User: The target is a Knr4/Smi1-like domain-containing protein from Bacteroidota: MDYFDLVLEKIFSFENLGIKKMNNGAVLIGAAPHVAQKAFNHGIFKPLESKDIDFLEMENKTSLPKDYIDFLTQKSNGLNYFVGCLSFDGLRKQLGRDEEAAAQPFSLSDTNVWEKPKNAKPEYFFIGGYGYDGSKLYIDKITNKVHYCARRDATSLKEWNNFEEMMISETERIFKLFDDKGVRLVTSKETLPI
The starting binder is a nanobody: QVQLQESGGGLVQPGGSLRLSCAASGFTFDEYDMYWVRQAPEKGLEWVSTIRPGGRRAYYKDSVKGRFTVSRDNAKNTLYLQMNSLKPEDAAQYYCARTRPRLNYFDEYDYRGQGTQVTVSS

In silico complex, binder last:
């Protein structure tokens, strides 16, 4: 089973709460008015092209991990669970339009170029994080492992063997923490993987 | 105990300039994205500008690009909005605002201040 089949199963289980298809190819799933009037629980975005990867590698001055390139180009330009409780970053081309703010992922470059945590090694590539406290996920390009770290310190606090394992584990975990409307069943802090 | 206090509004002529300030307290200012939003009479809340925690990256609504500049001084816990070439359609109550990490919906914020009024009239 492809890990992304699990992702699609989980996010589209919220389709009875509404789906909004955006003109740039983003799909927002499951209205979440308990968070914000126009919010949707989940977001999936149009996959990137090879030229977009070239742009990201130039902007970040490093190669992207292969597993994440495959995700961005074959599956989705990022991913959003439960209004940013957990999100995976992508290419964000333009943020200055109100009507399209939710139609784009959070920016890979904002973390990796502008706001890298201390103790980050050159081989670490940050791919997402958690809404409770801004803690982060990164891939170590040497080991191919995924790590969880505090917002400002890249010291690893938890790891997974690879991107696929992390995606399966975190998708299954996160979706148990919310009810069928996307209302959290646990404290905000308990949404963290540790 | 999170507090945001806006100031610097006033009455200006079209083409004029204003500089808004927002004093922040009760939280670790340099860990949050900060926002300017505005509300004209009988209209919804409208996003104007975002600035990242480090202050080196900012985003603007298209209608204000090139005229408005957002900045922050993390040592003073203060957010700024320099507004140049003001137009009648810029008249509104301006708020600074904050949200939790990874919240991408600007019309619902954790906190916002009481606002400061900008009036543009000839």
């Amino acid at each position: 089973m492809d890990y992304f089949d699990l992702v699609l199963e989980k996010i589209f289980s919220f389709e009875n709460l509404g789906i909004k298809k955006m003109n740039n190819g983003a799909v927002l799933i499951g209205a979440a008015p308990h968070v914000a009037q126009k919010a949707f629980n989940h977001g999936i975005f149009k996959p990137l092209e090879s030229k977009d990867i070239d742009f990201l590698e130039m902007e970040n001055k490093t190669s992207l991990p292969k597993d994440y390139i495959d995700f961005l180009t074959q599956k989705s330009n990022g991913l959003n669970y439960f209004v940013g409780c957990l999100s995976f970053d992508g290419l964000r081309k333009q943020l200055g339009r109100d009507e399209e703010a939710a139609a784009q992922p959070f920016s890979l470059s904002d973390t990796n170029v502008w706001e890298k945590p201390k103790n980050a090694k050159p081989e670490y590539f940050f791919i997402g994080g958690y809404g409770y406290d801004g803690s982060k996920l990164y891939i170590d390009k040497i080991t191919n492992k995924v790590h969880y770290c505090a917002r400002r310190d890249a010291t690893s606090l938890k790891e997974w063997n690879n991107f696929e394992e992390m995606m399966i584990s975190e998708t299954e975990r996160i979706f148990k923490l919310f009810d069928d409307k996307g209302v959290r069943l646990v404290t905000s802090k308990e949404t963290l993987p540790i | 105990q999170v507090q945001l206090q806006e100031s610097g509004g006033g009455l200006v002529q079209p083409g004029g300039s204003l500089r808004l300030s927002c004093a922040a307290s009760g939280f670790t200012f340099d860990e949050y994205d900060m926002y300017w939003v505005r509300q004209a009479p009988e209209k919804g809340l409208e996003w104007v500008s975002t600035i990242r925690p480090g202050g080196r990256r900012a985003y603007y609504k298209d209608s204000v690009k090139g005229r408005f500049t957002v900045s922050r001084d993390n040592a003073k816990n203060t957010l700024y909005l320099q507004m140049n070439s003001l137009k009648p359609e810029d008249a509104a109550q301006y708020y600074c605002a904050r949200t939790r990490p990874r919240l991408n919906y600007f019309d619902e914020y954790d906190y916002r201040g009481q606002g400061t009024q900008v009036t543009v009239s000839s």
Where do they meet?

Expert: With each chain numbered sequentially, the binder's CDR3 places R102 against target G128 to Y130, within reach of D89. CDR2 covers target D110, W114 and E115, while acidic CDR1 residues meet target R151 and R152. All structures and binding effects here are computed, not measured.

User: What do the CDR3 mutations R100→N and R102→E do?

Expert: Predicted affinity falls sharply, and no reliable pose emerges. In the parent sequence, R100 hydrogen-bonds to the target's V83 backbone and R102 forms a salt bridge with its D89. Glutamate probably repels D89, though either mutation could contribute.

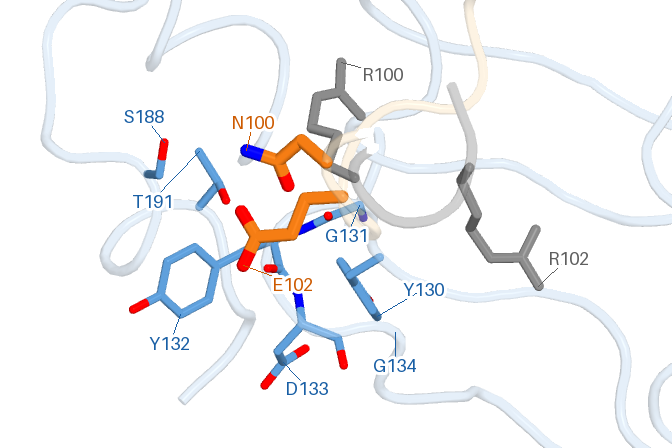
R100→N and R102→E laid onto the parent pose near target Y130 to G134, with old side chains gray, new ones orange and target residues blue. These views use one predicted model apiece and draw its polar contacts as dashes; a bond that most other predictions lack is treated as absent in the text.

User: And Y59→W in CDR2?

Expert: It is predicted to be harmless, but is not kept. Both rings rest on target L95. Tyrosine's hydrogen bond to target D110 goes, perhaps offset by a new salt bridge from binder R52 to target E115.

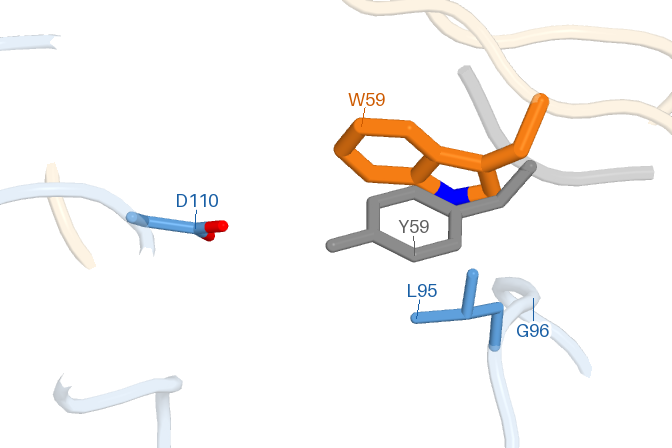
Y59→W beside target L95, G96 and D110.

User: What about R57→E in CDR2 with N104→L in CDR3?

Expert: This mutant is far less likely to bind, by the model, and cannot be placed reliably. R57 pairs with target D110, and N104 hydrogen-bonds to target R92. An acid and a hydrocarbon presumably cannot fill those roles.

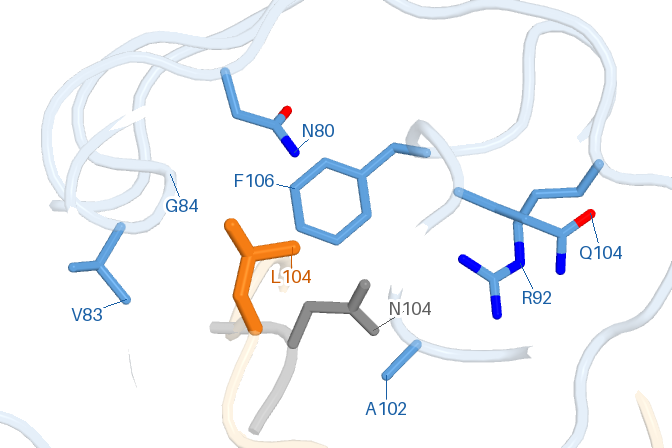
N104→L near target V83, R92 and F106.

User: P101→A and D107→G, both in CDR3?

Expert: They are expected to reduce affinity greatly, leaving the pose uncertain. P101 lies against target G131, D133 and G134, whereas D107 only grazes the target. Removing proline and adding glycine may loosen the loop.

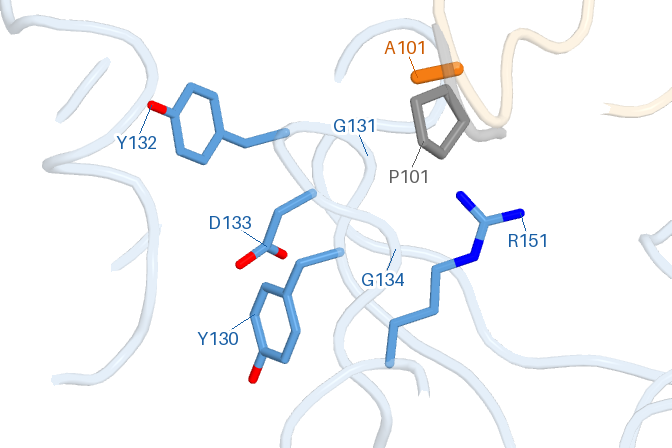
P101→A near target G131, D133 and G134.

User: How does R100→H fare alone?

Expert: It is predicted to bind worse. Histidine just brushes target G131 and loses the bond to the V83 backbone, probably for lack of reach. Neighbouring binder P101 also loses packing.

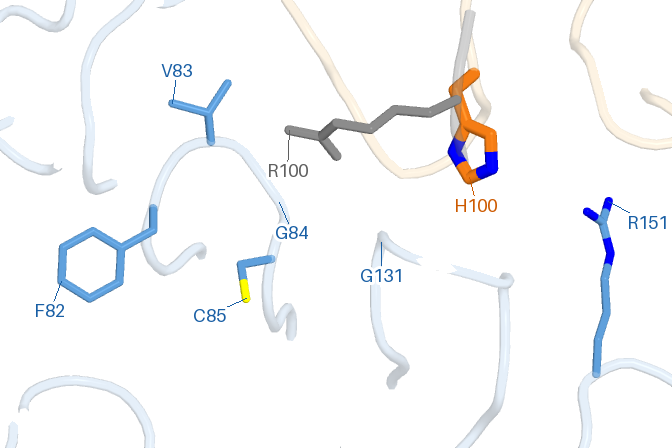
R100→H near target V83 and G131.

User: And R57→L with R102→P?

Expert: The pair is predicted to be very harmful, with no dependable pose. Neither replacement can keep the arginines' salt bridges to target D110 and D89, and proline may also distort CDR3.

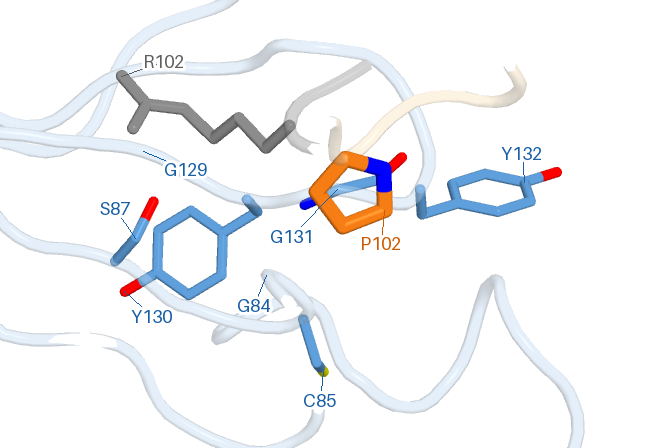
R102→P laid onto the parent pose near target S87 and Y130.

User: What happens with Y105→V in CDR3?

Expert: Predicted affinity rises, and this becomes the parent sequence. Tyrosine touches target K38, A39, V83 and A102 and bonds to the F40 backbone. Valine keeps K38 and A39, while its backbone bonds to target R97. Binder N104 gains contact with target A102, suggesting that the smaller side chain lets the loop settle differently.

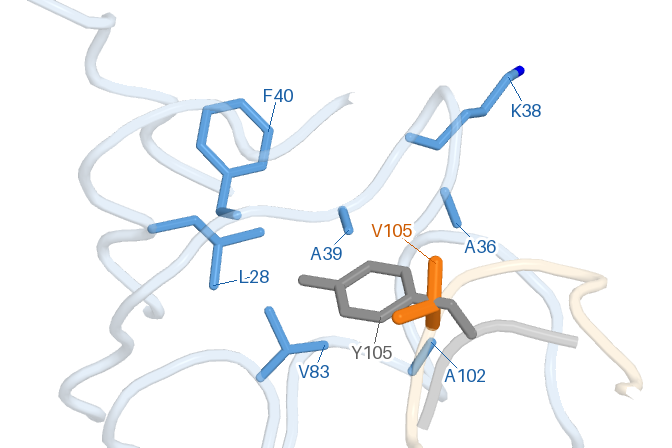
Y105→V near target K38, A39 and A102.

User: G55→R in CDR2, together with R102→N?

Expert: This mutant is predicted to bind far worse, and its pose is unresolved. G55 scarcely meets target E115, but R102 bonds to target S87 and D89. Asparagine is probably too short to substitute, and bulk at 55 may add strain.

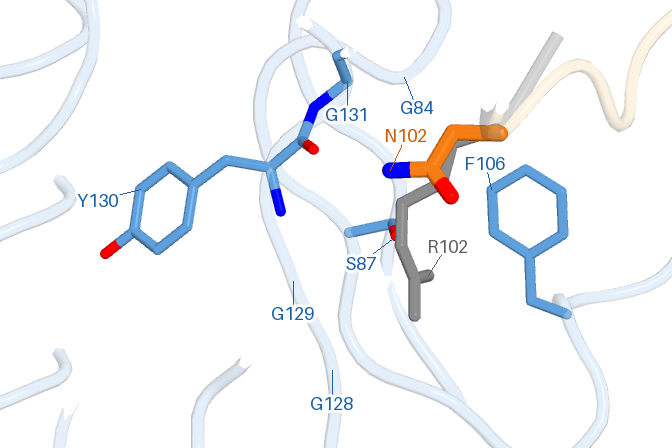
R102→N near target S87, F106 and Y130.

User: What about Y35→L in CDR1?

Expert: It is expected to reduce affinity. Both residues touch target R97, but binder R52, Y59 and P101 lose some packing. The ring may help support the surrounding loops.

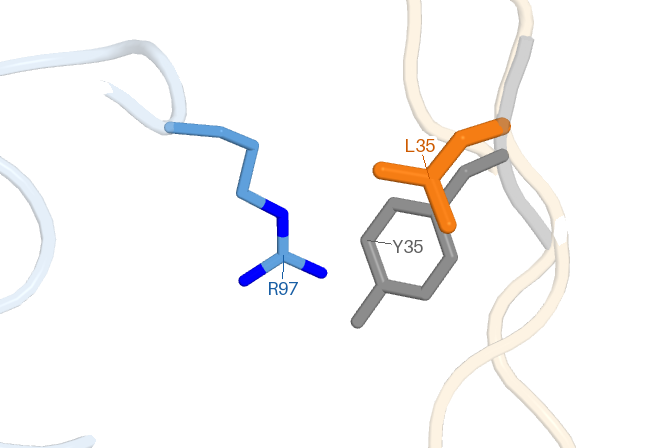
Y35→L beside target R97.

User: And E31→D in CDR1 with E108→Y in CDR3?

Expert: Together they are predicted to be helpful, and both join the parent sequence. D31 retains the salt bridge to target R152 and adds packing against R151. Y108, like glutamate, touches target A36, while binder N104 and Y109 gain hydrogen bonds to target R97. Neither mutation can be credited alone.

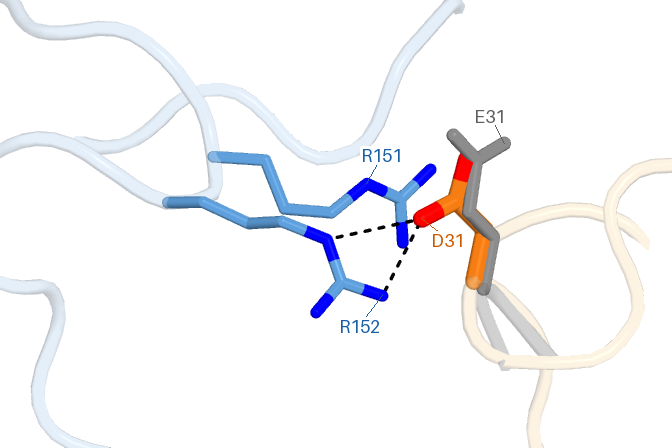
E31→D beside target R151 and R152.

User: What do Y35→Q and the CDR3 mutation Y109→D do?

Expert: Predicted affinity falls steeply. Both tyrosines lie against target R97. Afterwards, Q35 hardly reaches it, although D109 forms a salt bridge with it, and binder R100 and P101 lose contacts. Charge pairing apparently cannot replace the aromatic surroundings.

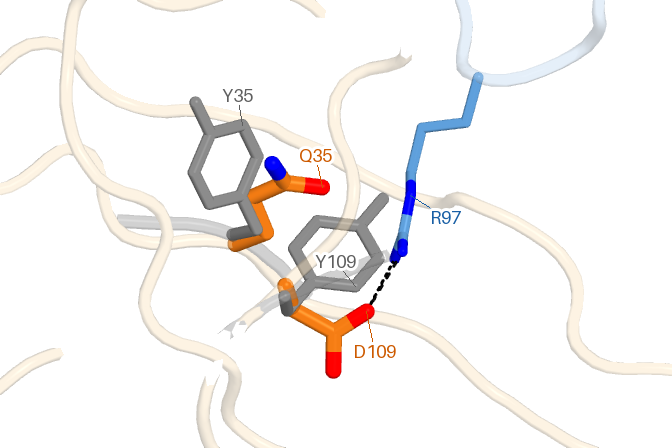
Y35→Q and Y109→D around target R97.

User: How about R52→L in CDR2?

Expert: It is expected to enhance affinity and is carried forward. Leucine gives up the salt bridge to target D110 but still touches D110 and E115, and adds W114. Binder R57 loses its bridge too, so nonpolar packing against the tryptophan seems to outweigh charge here.

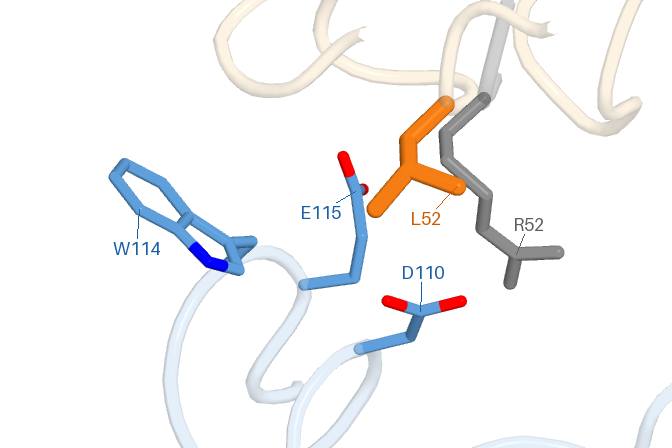
R52→L beside target D110, W114 and E115.

User: And G55→A, nearby?

Expert: Predicted affinity holds steady, and glycine stays. Either residue only skims target E115, so a methyl group probably matters little.

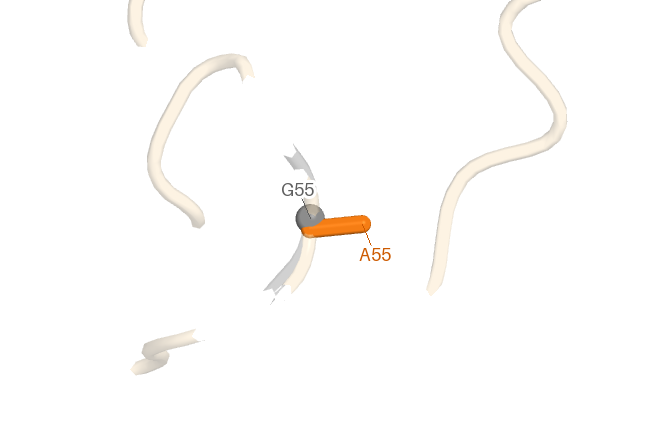
G55→A, with no target residue close enough to draw.

User: What does N104→D do?

Expert: It is predicted to be harmless, but is not adopted. Aspartate trades hydrogen bonds to target R97 and the A102 backbone for salt bridges with R92 and R97. The cost of burying a charge may cancel the gain.

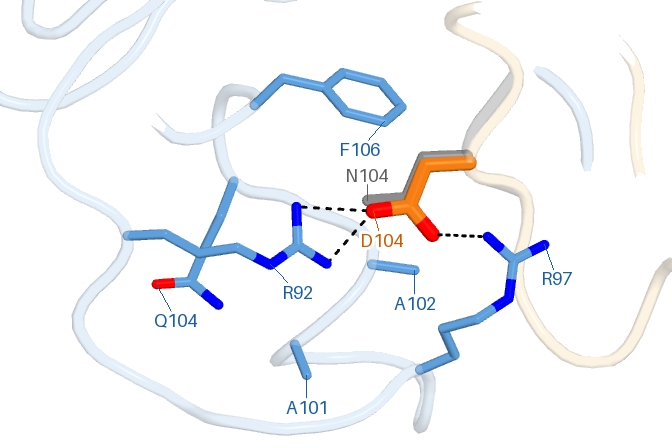
N104→D near target R92, R97 and A102.

User: And Y108→V?

Expert: The mutant is predicted to bind about equally well, and tyrosine stays. Valine preserves the contact with target A36 and the backbone bond to target R97, so the ring seems dispensable.

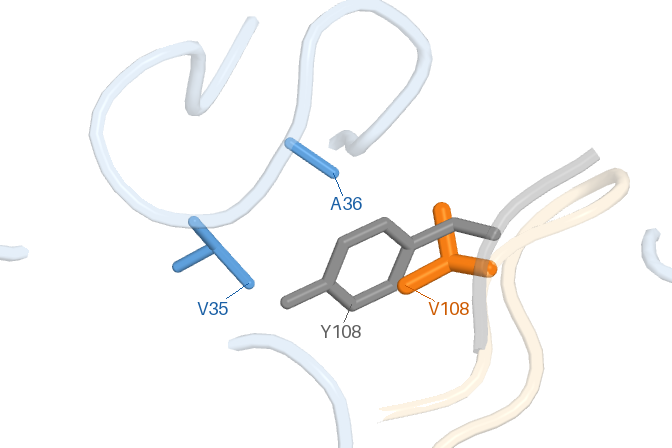
Y108→V beside target V35 and A36.

User: What about R102→Q with F106→D in CDR3?

Expert: By the model, this mutant is much less likely to bind. The pose shifts, Q102 loses arginine's bonds to target S87 and D89, and D106 loses phenylalanine's packing against target K38, D98 and E99. Those last two acids may repel aspartate.

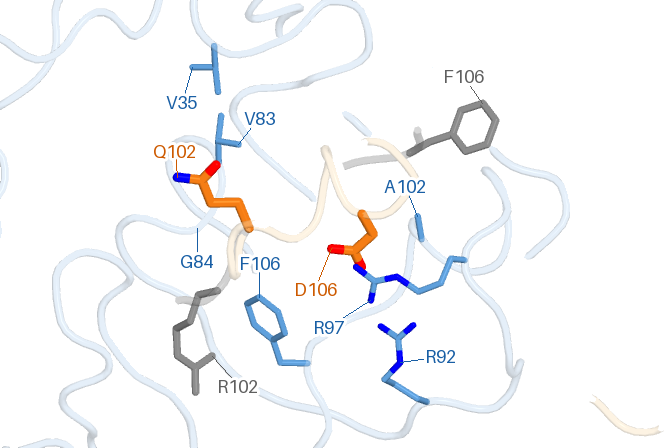
R102→Q and F106→D near target R97, A102 and F106.

User: P101→H with N104→A?

Expert: Predicted affinity barely moves, so the parent sequence stands. Histidine keeps proline's contacts and adds target D133. Alanine loses asparagine's hydrogen bonds but makes a backbone bond with target V83, as binder R100 loses its own. Gains and losses may balance.

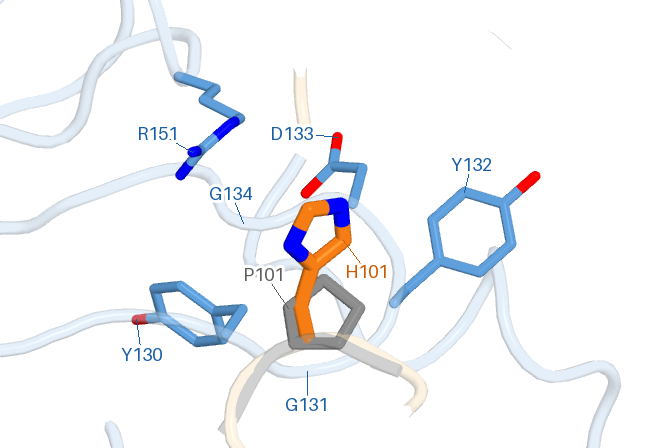
P101→H near target G131, D133 and G134.

User: And R102→L alone?

Expert: It is predicted to be harmful. Leucine still lies along target G129 to G131 but cannot bond to S87 or D89, suggesting that arginine's charged tip matters beyond its packing.

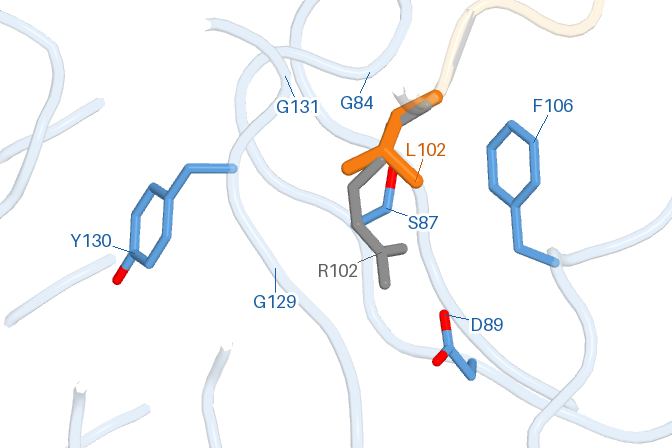
R102→L near target S87, D89 and Y130.

User: Which design ranks highest, and what does this target want?

Expert: The design carrying E31→D, R52→L, Y105→V and E108→Y is predicted to bind far better than the start, with a confidently modelled interface: QVQLQESGGGLVQPGGSLRLSCAASGFTFDDYDMYWVRQAPEKGLEWVSTILPGGRRAYYKDSVKGRFTVSRDNAKNTLYLQMNSLKPEDAAQYYCARTRPRLNVFDYYDYRGQGTQVTVSS

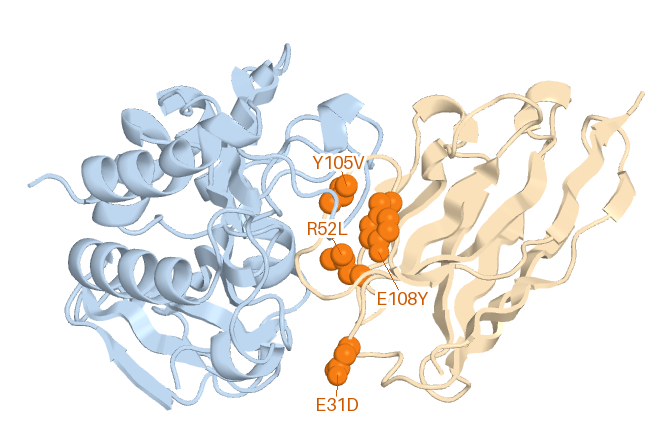
The final complex, with the target pale blue, the binder pale orange and side chains that differ from the start as orange spheres.

The predictions favor arginine at binder position 102, reaching target S87 and D89, and at 100, reaching the V83 backbone. They favor tyrosines at 35 and 109 around target R97, acids at 30 and 31 facing target R152, leucine at 52 against target W114, and a compact valine at 105. Binder positions 59, 104 and 108 tolerate some variation. Avoid replacing R102 or removing the ring at 35, and be wary of acids at 57, 106 and 109 or a more flexible CDR3, although those cautions rest only on paired mutations.